# Fitting a nanobody to NEDD8

How does a binder cover exposed hydrophobic side chains when charged groups and bare backbone lie right beside them? This is the problem posed by the sheet face of NEDD8, a ubiquitin-like protein.

Target sequence: MLIKVKTLTGKEIEIDIEPTDKVERIKERVEEKEGIPPQQQRLIYSGKQMNDEKTAADYKIQGGSVLHLVLWAVGLGLYQL

Starting nanobody: EVQLVESGGGLVQPGGSLRLSCAASGSIDVILDTAWYRQAPGKGRELVAGIRSGGITDYADSVKGRFTISRDNAKNTLYLQMNSLRPEDTAVYYCAFLIYDRRRNSLPLYWGQGTLVTVSS

In silico complex, binder last:
Amino acid sequence: MLIKVKTLTGKEIEIDIEPTDKVERIKERVEEKEGIPPQQQRLIYSGKQMNDEKTAADYKIQGGSVLHLVLWAVGLGLYQL
Amino acid sequence: EVQLVESGGGLVQPGGSLRLSCAASGSIDVILDTAWYRQAPGKGRELVAGIRSGGITDYADSVKGRFTISRDNAKNTLYLQMNSLRPEDTAVYYCAFLIYDRRRNSLPLYWGQGTLVTVSS
Repeated sequence: MLIKVKTLTGKEIEIDIEPTDKVERIKERVEEKEGIPPQQQRLIYSGKQMNDEKTAADYKIQGGSVLHLVLWAVGLGLYQL
Repeated sequence: EVQLVESGGGLVQPGGSLRLSCAASGSIDVILDTAWYRQAPGKGRELVAGIRSGGITDYADSVKGRFTISRDNAKNTLYLQMNSLRPEDTAVYYCAFLIYDRRRNSLPLYWGQGTLVTVSS
């Protein structure tokens, strides 16, 4: 299923995932497209930060769902965009 | 929309203390992250301390053990207790709130206008 990952700057990327994919796998797909290491990624869905060990199905993610990407740290700031 | 109002800045001697406040008002759905940043003259804005979703706190190495961040969720107010202040802590301090907007399915980042802290003998 195709989902969107949106950054705080408004950039959107589209990734293909399965309901059984763990959040850590989703972060790996984001790395493939954006070059951001998974350990620097925070994925937010429906106002909740997602846990790496949970699956897309655990969060009821569907095709066309929008996830928000927030970075833990970028150089000197937590929210440097 | 959301408005952030900072207060508590001022002039203080080295070794002194200040408590900064940042009150959020307006249409506040879900607060995820809140943080204090500072910007000294001629320098970039740097993270001082933050509270993440789940209550995890982060501190810049330069303020650990001296500064304490806290949040009153009932008042939507973020605090920074600054102890043992040094001249290098002189800066404009800004609060920032990352707030999920349920209606728009968006995650806007709000900034305060800043409060000046001057540490000088």

All structures and binding effects here are computed, not measured. Numbering runs sequentially along each chain, without an antibody scheme. Each variant is compared with the parent sequence, the best design so far.

Initially, binder Leu32, Leu98 and Leu107 cover target Ile44, Leu8 and His68, while binder Asp33 forms a salt bridge with target Arg42.

## Asp101Ser

Should we worry that Asp101Ser might wreck binding? No, predicted binding is about the same. Neither residue at this CDR3 position holds a steady target contact, and the parent sequence stays.

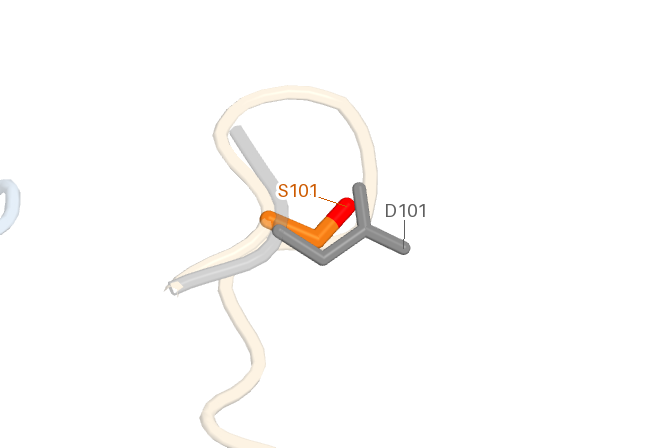
Asp101Ser, old side chain gray and new orange, with no target residue (blue in other close-ups) near enough to draw. Only one of the repeated predictions is pictured each time, with dashes for its possible hydrogen bonds; the text counts only contacts that most of the models share.

## Leu32Tyr, Asp33Gln, Leu98Gly

Do these mutations make the binder less sticky? Yes, predicted binding weakens, and they are dropped. No reliable pose emerges, but losing the salt bridge, or binder Leu98's packing against target Leu8 and Tyr79, could be costly.

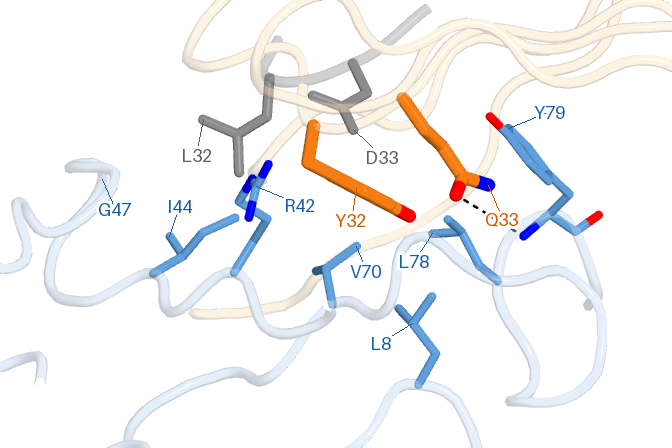
Asp33Gln and Leu32Tyr with target Arg42, Ile44 and Tyr79.

## Arg52Lys, Tyr100Asp, Arg102Leu

Suppose these three are introduced: what happens to binding? It is predicted to weaken, so the parent sequence stands. There, binder Arg52 rests on target Trp72, and binder Tyr100 on target Ser46 and Gly47. The variant cannot be placed confidently, leaving the cause open.

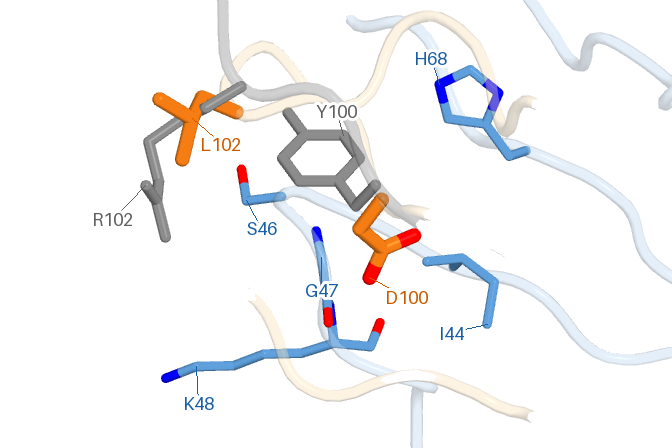
Tyr100Asp and Arg102Leu overlaid on the parent pose, with target Ser46, Gly47 and His68.

## Val30Leu, Tyr100Ser, Ser106Leu

Would swapping these in be an upgrade? No, a predicted downgrade, and none is kept. Binder Val30 and Ser106 only graze the target, whereas Tyr100 lies against its loop. With the new pose uncertain, no single mutation can be blamed.

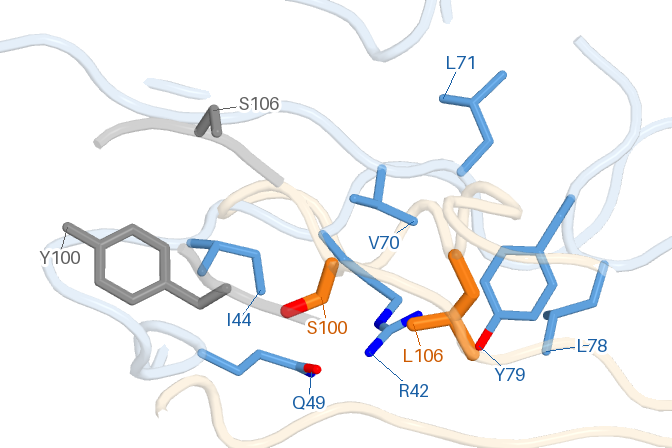
Ser106Leu and Tyr100Ser overlaid on the parent pose, with target Arg42, Ile44 and Val70.

## Leu32Phe, Asp33Asn

Would this CDR1 pair hurt binding? Yes, it is predicted to, and it is set aside. It enlarges the side chain on target Ile44 and removes the charge facing target Arg42, but no dependable pose shows which matters.

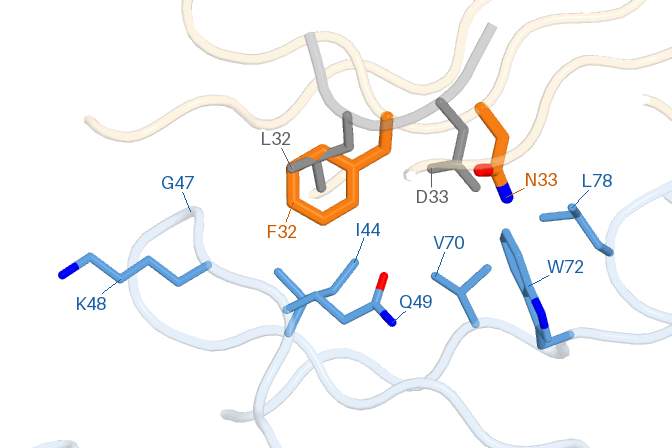
Asp33Asn and Leu32Phe with target Ile44, Gly47 and Trp72.

## Asp33His, Leu98Trp, Ser106Asp

Keep or toss this trio? Toss, since computed binding worsens. The pose is unresolved, though tryptophan may crowd the space by target Leu8, and histidine cannot replace the negative charge beside target Arg42.

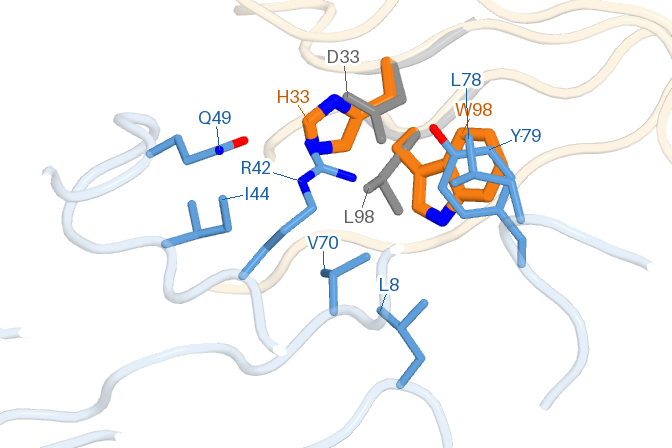
Asp33His and Leu98Trp overlaid on the parent pose, with target Leu8, Arg42 and Tyr79.

## Thr34Met, Arg52Lys

Is there reason to fear this pair will spoil binding? No, it is predicted to enhance it, and both enter the parent sequence. In CDR2, Lys52 keeps arginine's contact with target Trp72 and also lies against target Arg42. Binder position 34 has no steady contact before or after, so any contribution is probably indirect.

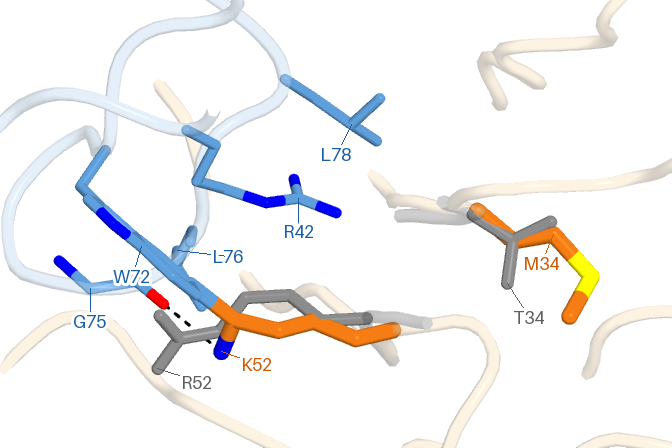
Arg52Lys and Thr34Met with target Arg42, Trp72 and Leu76.

## Leu32Phe, Lys52Trp, Pro108Lys

With these mutations, does the binder lose its grip? No, its predicted grip is far stronger, and all three carry forward. Binder Leu32 meets only target Ile44, while phenylalanine also reaches Gly47, Lys48 and Gln49. Binder Trp52 trades target Arg42 and Trp72 for Leu76, and binder Lys108 brushes target Leu8. Broad rings plausibly bury more surface, though the credit cannot be divided.

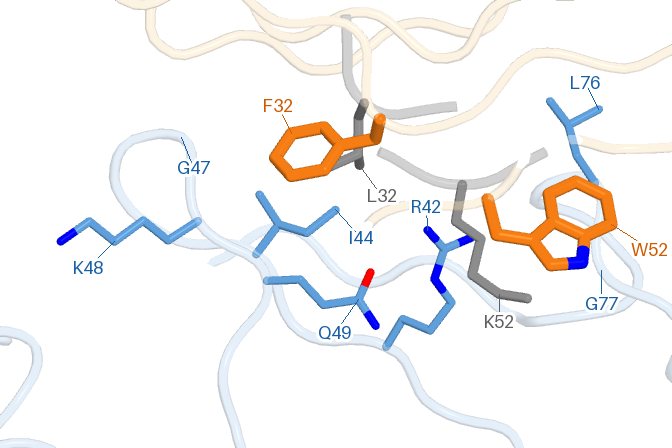
Leu32Phe and Lys52Trp with target Ile44, Gly47, Gln49 and Leu76.

## Asp33Ala, Tyr100Leu, Leu107Trp

What becomes of binding if these three go in? It falls sharply in the prediction, and they are discarded. No trustworthy pose results. Alanine cannot form the salt bridge, and tryptophan may be too bulky where binder Leu107 fits among target Leu8, Ile44 and His68.

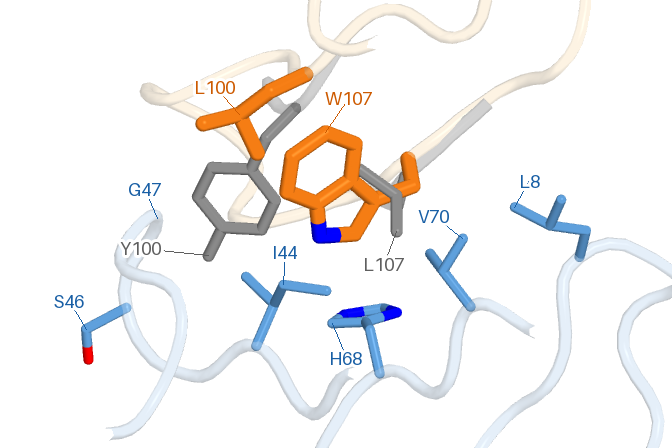
Leu107Trp and Tyr100Leu with target Leu8, Ile44 and His68.

## Asp33Glu, Ser106Phe, Leu109Lys

Is this variant a step up? No, a predicted step down, so the parent sequence remains. The pose shifts, and binder Glu33 loses the salt bridge despite keeping its charge. Binder Lys109 gives up leucine's packing against target Leu76, perhaps because a charge suits that greasy neighbor poorly.

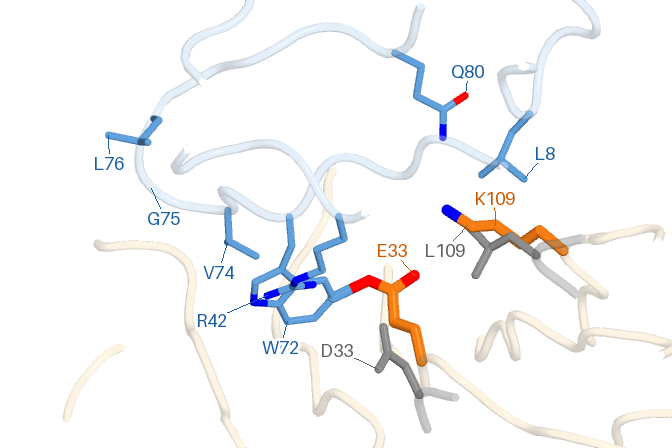
Asp33Glu and Leu109Lys with target Leu8, Arg42 and Leu76.

## Asp33Asn

Would Asp33Asn alone harm binding? No, it is predicted to help greatly, and it joins the parent sequence. The pose shifts as binder residue 33 leaves target Arg42 and Leu76 for Trp72. In the binder's framework, Tyr37 regains a hydrogen bond to target Leu78's backbone, and Leu47 meets target Trp72 and Gly75.

A neutral amide apparently permits an arrangement worth more than the salt bridge. The same Phe32 and Asn33 pairing fares worse in the starting nanobody, so its value depends on the intervening mutations.

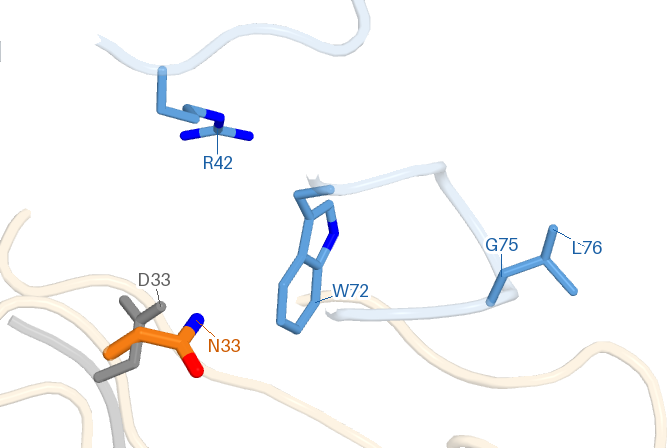
Asp33Asn with target Arg42, Trp72, Gly75 and Leu76.

## Asn33His, Asp58Leu, Tyr59Phe

Do these stay or go? They go, as modelled binding worsens. Binder His33 still touches target Trp72, but binder Leu58 cannot make aspartate's hydrogen bonds to that tryptophan and to target Gly75's backbone. Binder Leu47 also loses some packing. Those losses may explain the decline.

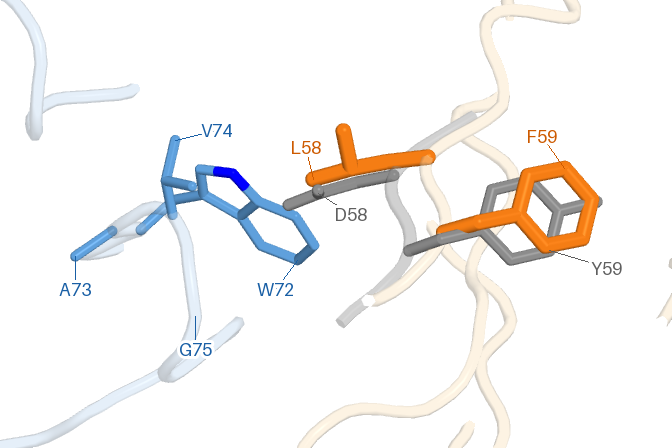
Asp58Leu and Tyr59Phe with target Trp72, Val74 and Gly75.

## Phe32Tyr, Asn33Asp, Leu98Gly

Should this combination worry us? Yes, predicted binding is far worse, and it is rejected. Its placement is uncertain. Glycine removes the side chain covering target Leu8 and Val70, and aspartate undoes a favorable mutation; either could contribute.

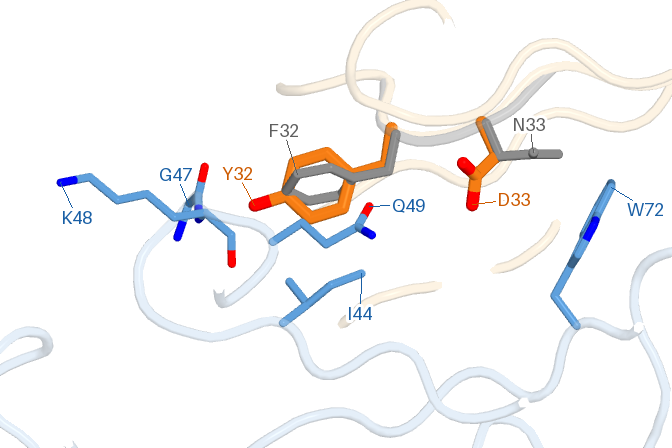
Phe32Tyr and Asn33Asp overlaid on the parent pose, with target Ile44, Gly47 and Trp72.

## Tyr100Gly, Asp101Ser, Ser106Asp

Is the binder less sticky with these CDR3 mutations? No, it is predicted to be stickier, and this becomes the parent sequence. Tyrosine's packing disappears, but binder Ser101 forms a backbone-to-backbone hydrogen bond with target Gly47. Binder Asn105 exchanges a hydrogen bond to target His68 for one to target Ser46's backbone, while binder residue 106 still only skims that histidine.

Glycine may let the loop settle closer. Asp101Ser alone is neutral in the starting nanobody, so serine probably needs this setting.

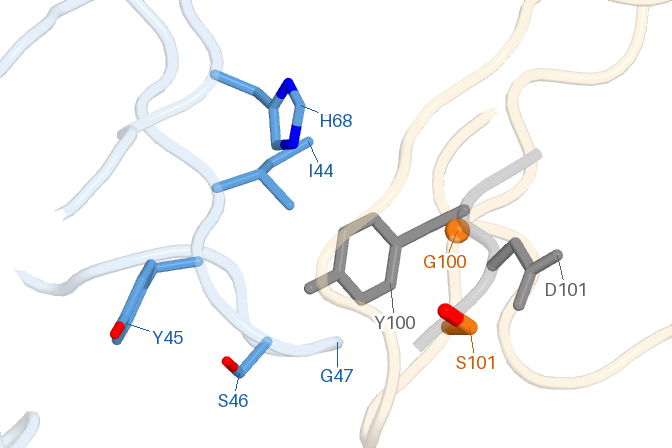
Tyr100Gly and Asp101Ser with target Tyr45, Ser46 and Gly47.

## Phe32Leu, Trp52Arg, Ser101Asp

Suppose these starting residues return: how does binding respond? It is predicted to weaken greatly, so the parent sequence holds. Binder Leu32 reaches only target Ile44, binder Arg52 keeps target Trp72 but loses Arg42, and binder Asp101 lacks the backbone hydrogen bond. The losses probably add up.

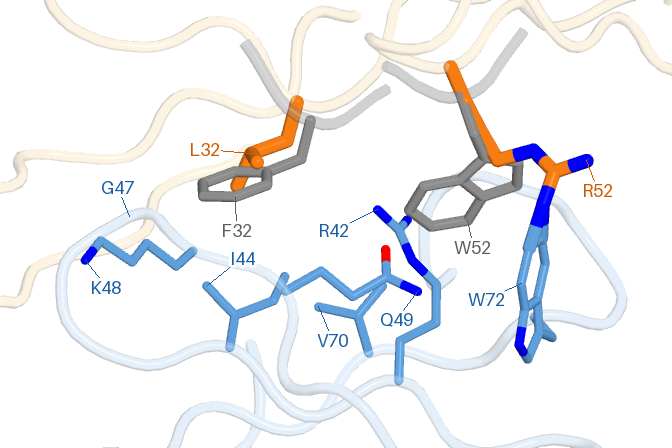
Phe32Leu and Trp52Arg with target Arg42, Ile44 and Trp72.

## Phe32Tyr, Leu98Phe

Would this pair be an improvement? No, it is a large predicted setback and is left behind. Without a credible pose, we can only infer that the added hydroxyl fits poorly near target Ile44, or that the new ring crowds target Leu8 and Val70.

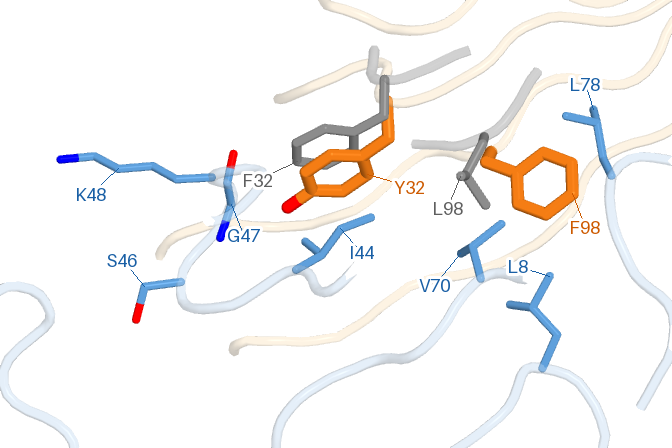
Phe32Tyr and Leu98Phe with target Leu8, Ile44 and Val70.

## Tyr59Lys, Ser101Arg

Would these two positive charges hurt binding? No real effect is predicted, and the parent sequence is unchanged. Binder residue 59 only grazes target Gly75 either way. Binder Arg101 loses the hydrogen bond to target Gly47, and the contacts do not explain why that is tolerated.

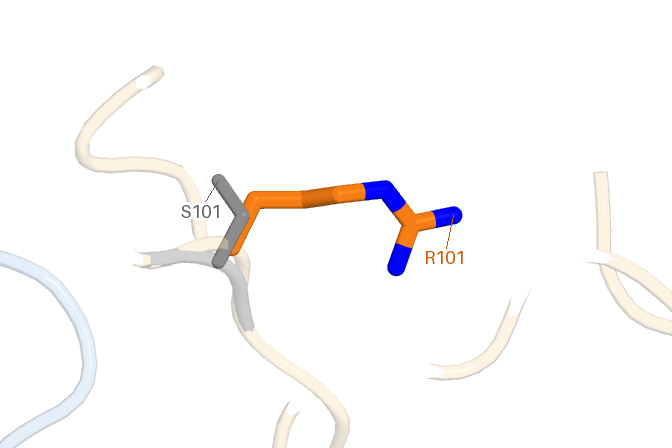
Ser101Arg, with no target residue close enough to draw.

## What NEDD8 wants from a binder

The best design carries Leu32Phe, Asp33Asn, Thr34Met, Arg52Trp, Tyr100Gly, Asp101Ser, Ser106Asp and Pro108Lys. Its interface is confidently modelled, and its predicted binding is far better than the starting nanobody's.

Final sequence: EVQLVESGGGLVQPGGSLRLSCAASGSIDVIFNMAWYRQAPGKGRELVAGIWSGGITDYADSVKGRFTISRDNAKNTLYLQMNSLRPEDTAVYYCAFLIGSRRRNDLKLYWGQGTLVTVSS

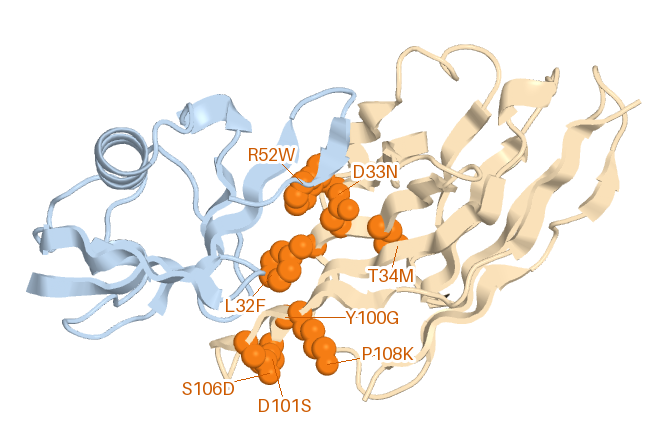
The final complex, target pale blue and binder pale orange, with side chains that differ from the start as orange spheres.

The predictions favor a hydrophobic center, with binder Phe32 spanning target Ile44 and the adjoining loop, and binder Leu98 and Leu107 around target Leu8. Around target Trp72, they favor a neutral amide at binder position 33, tryptophan at 52, leucine at 47 and a hydrogen-bonding aspartate at 58. Binder Tyr37 and Asn105 hydrogen-bond to the target's backbone, and glycine at binder position 100 may help CDR3 approach it. Binder positions 59 and 101 appear more tolerant.

What should be avoided? Variants with tyrosine at binder position 32, glycine or an aromatic at 98, leucine at 58 or tryptophan at 107 all have weaker predicted binding, though each carries other mutations too. The cleanest evidence concerns binder position 33: once the surrounding mutations are in place, the predictions strongly favor asparagine over aspartate, even at the price of a salt bridge.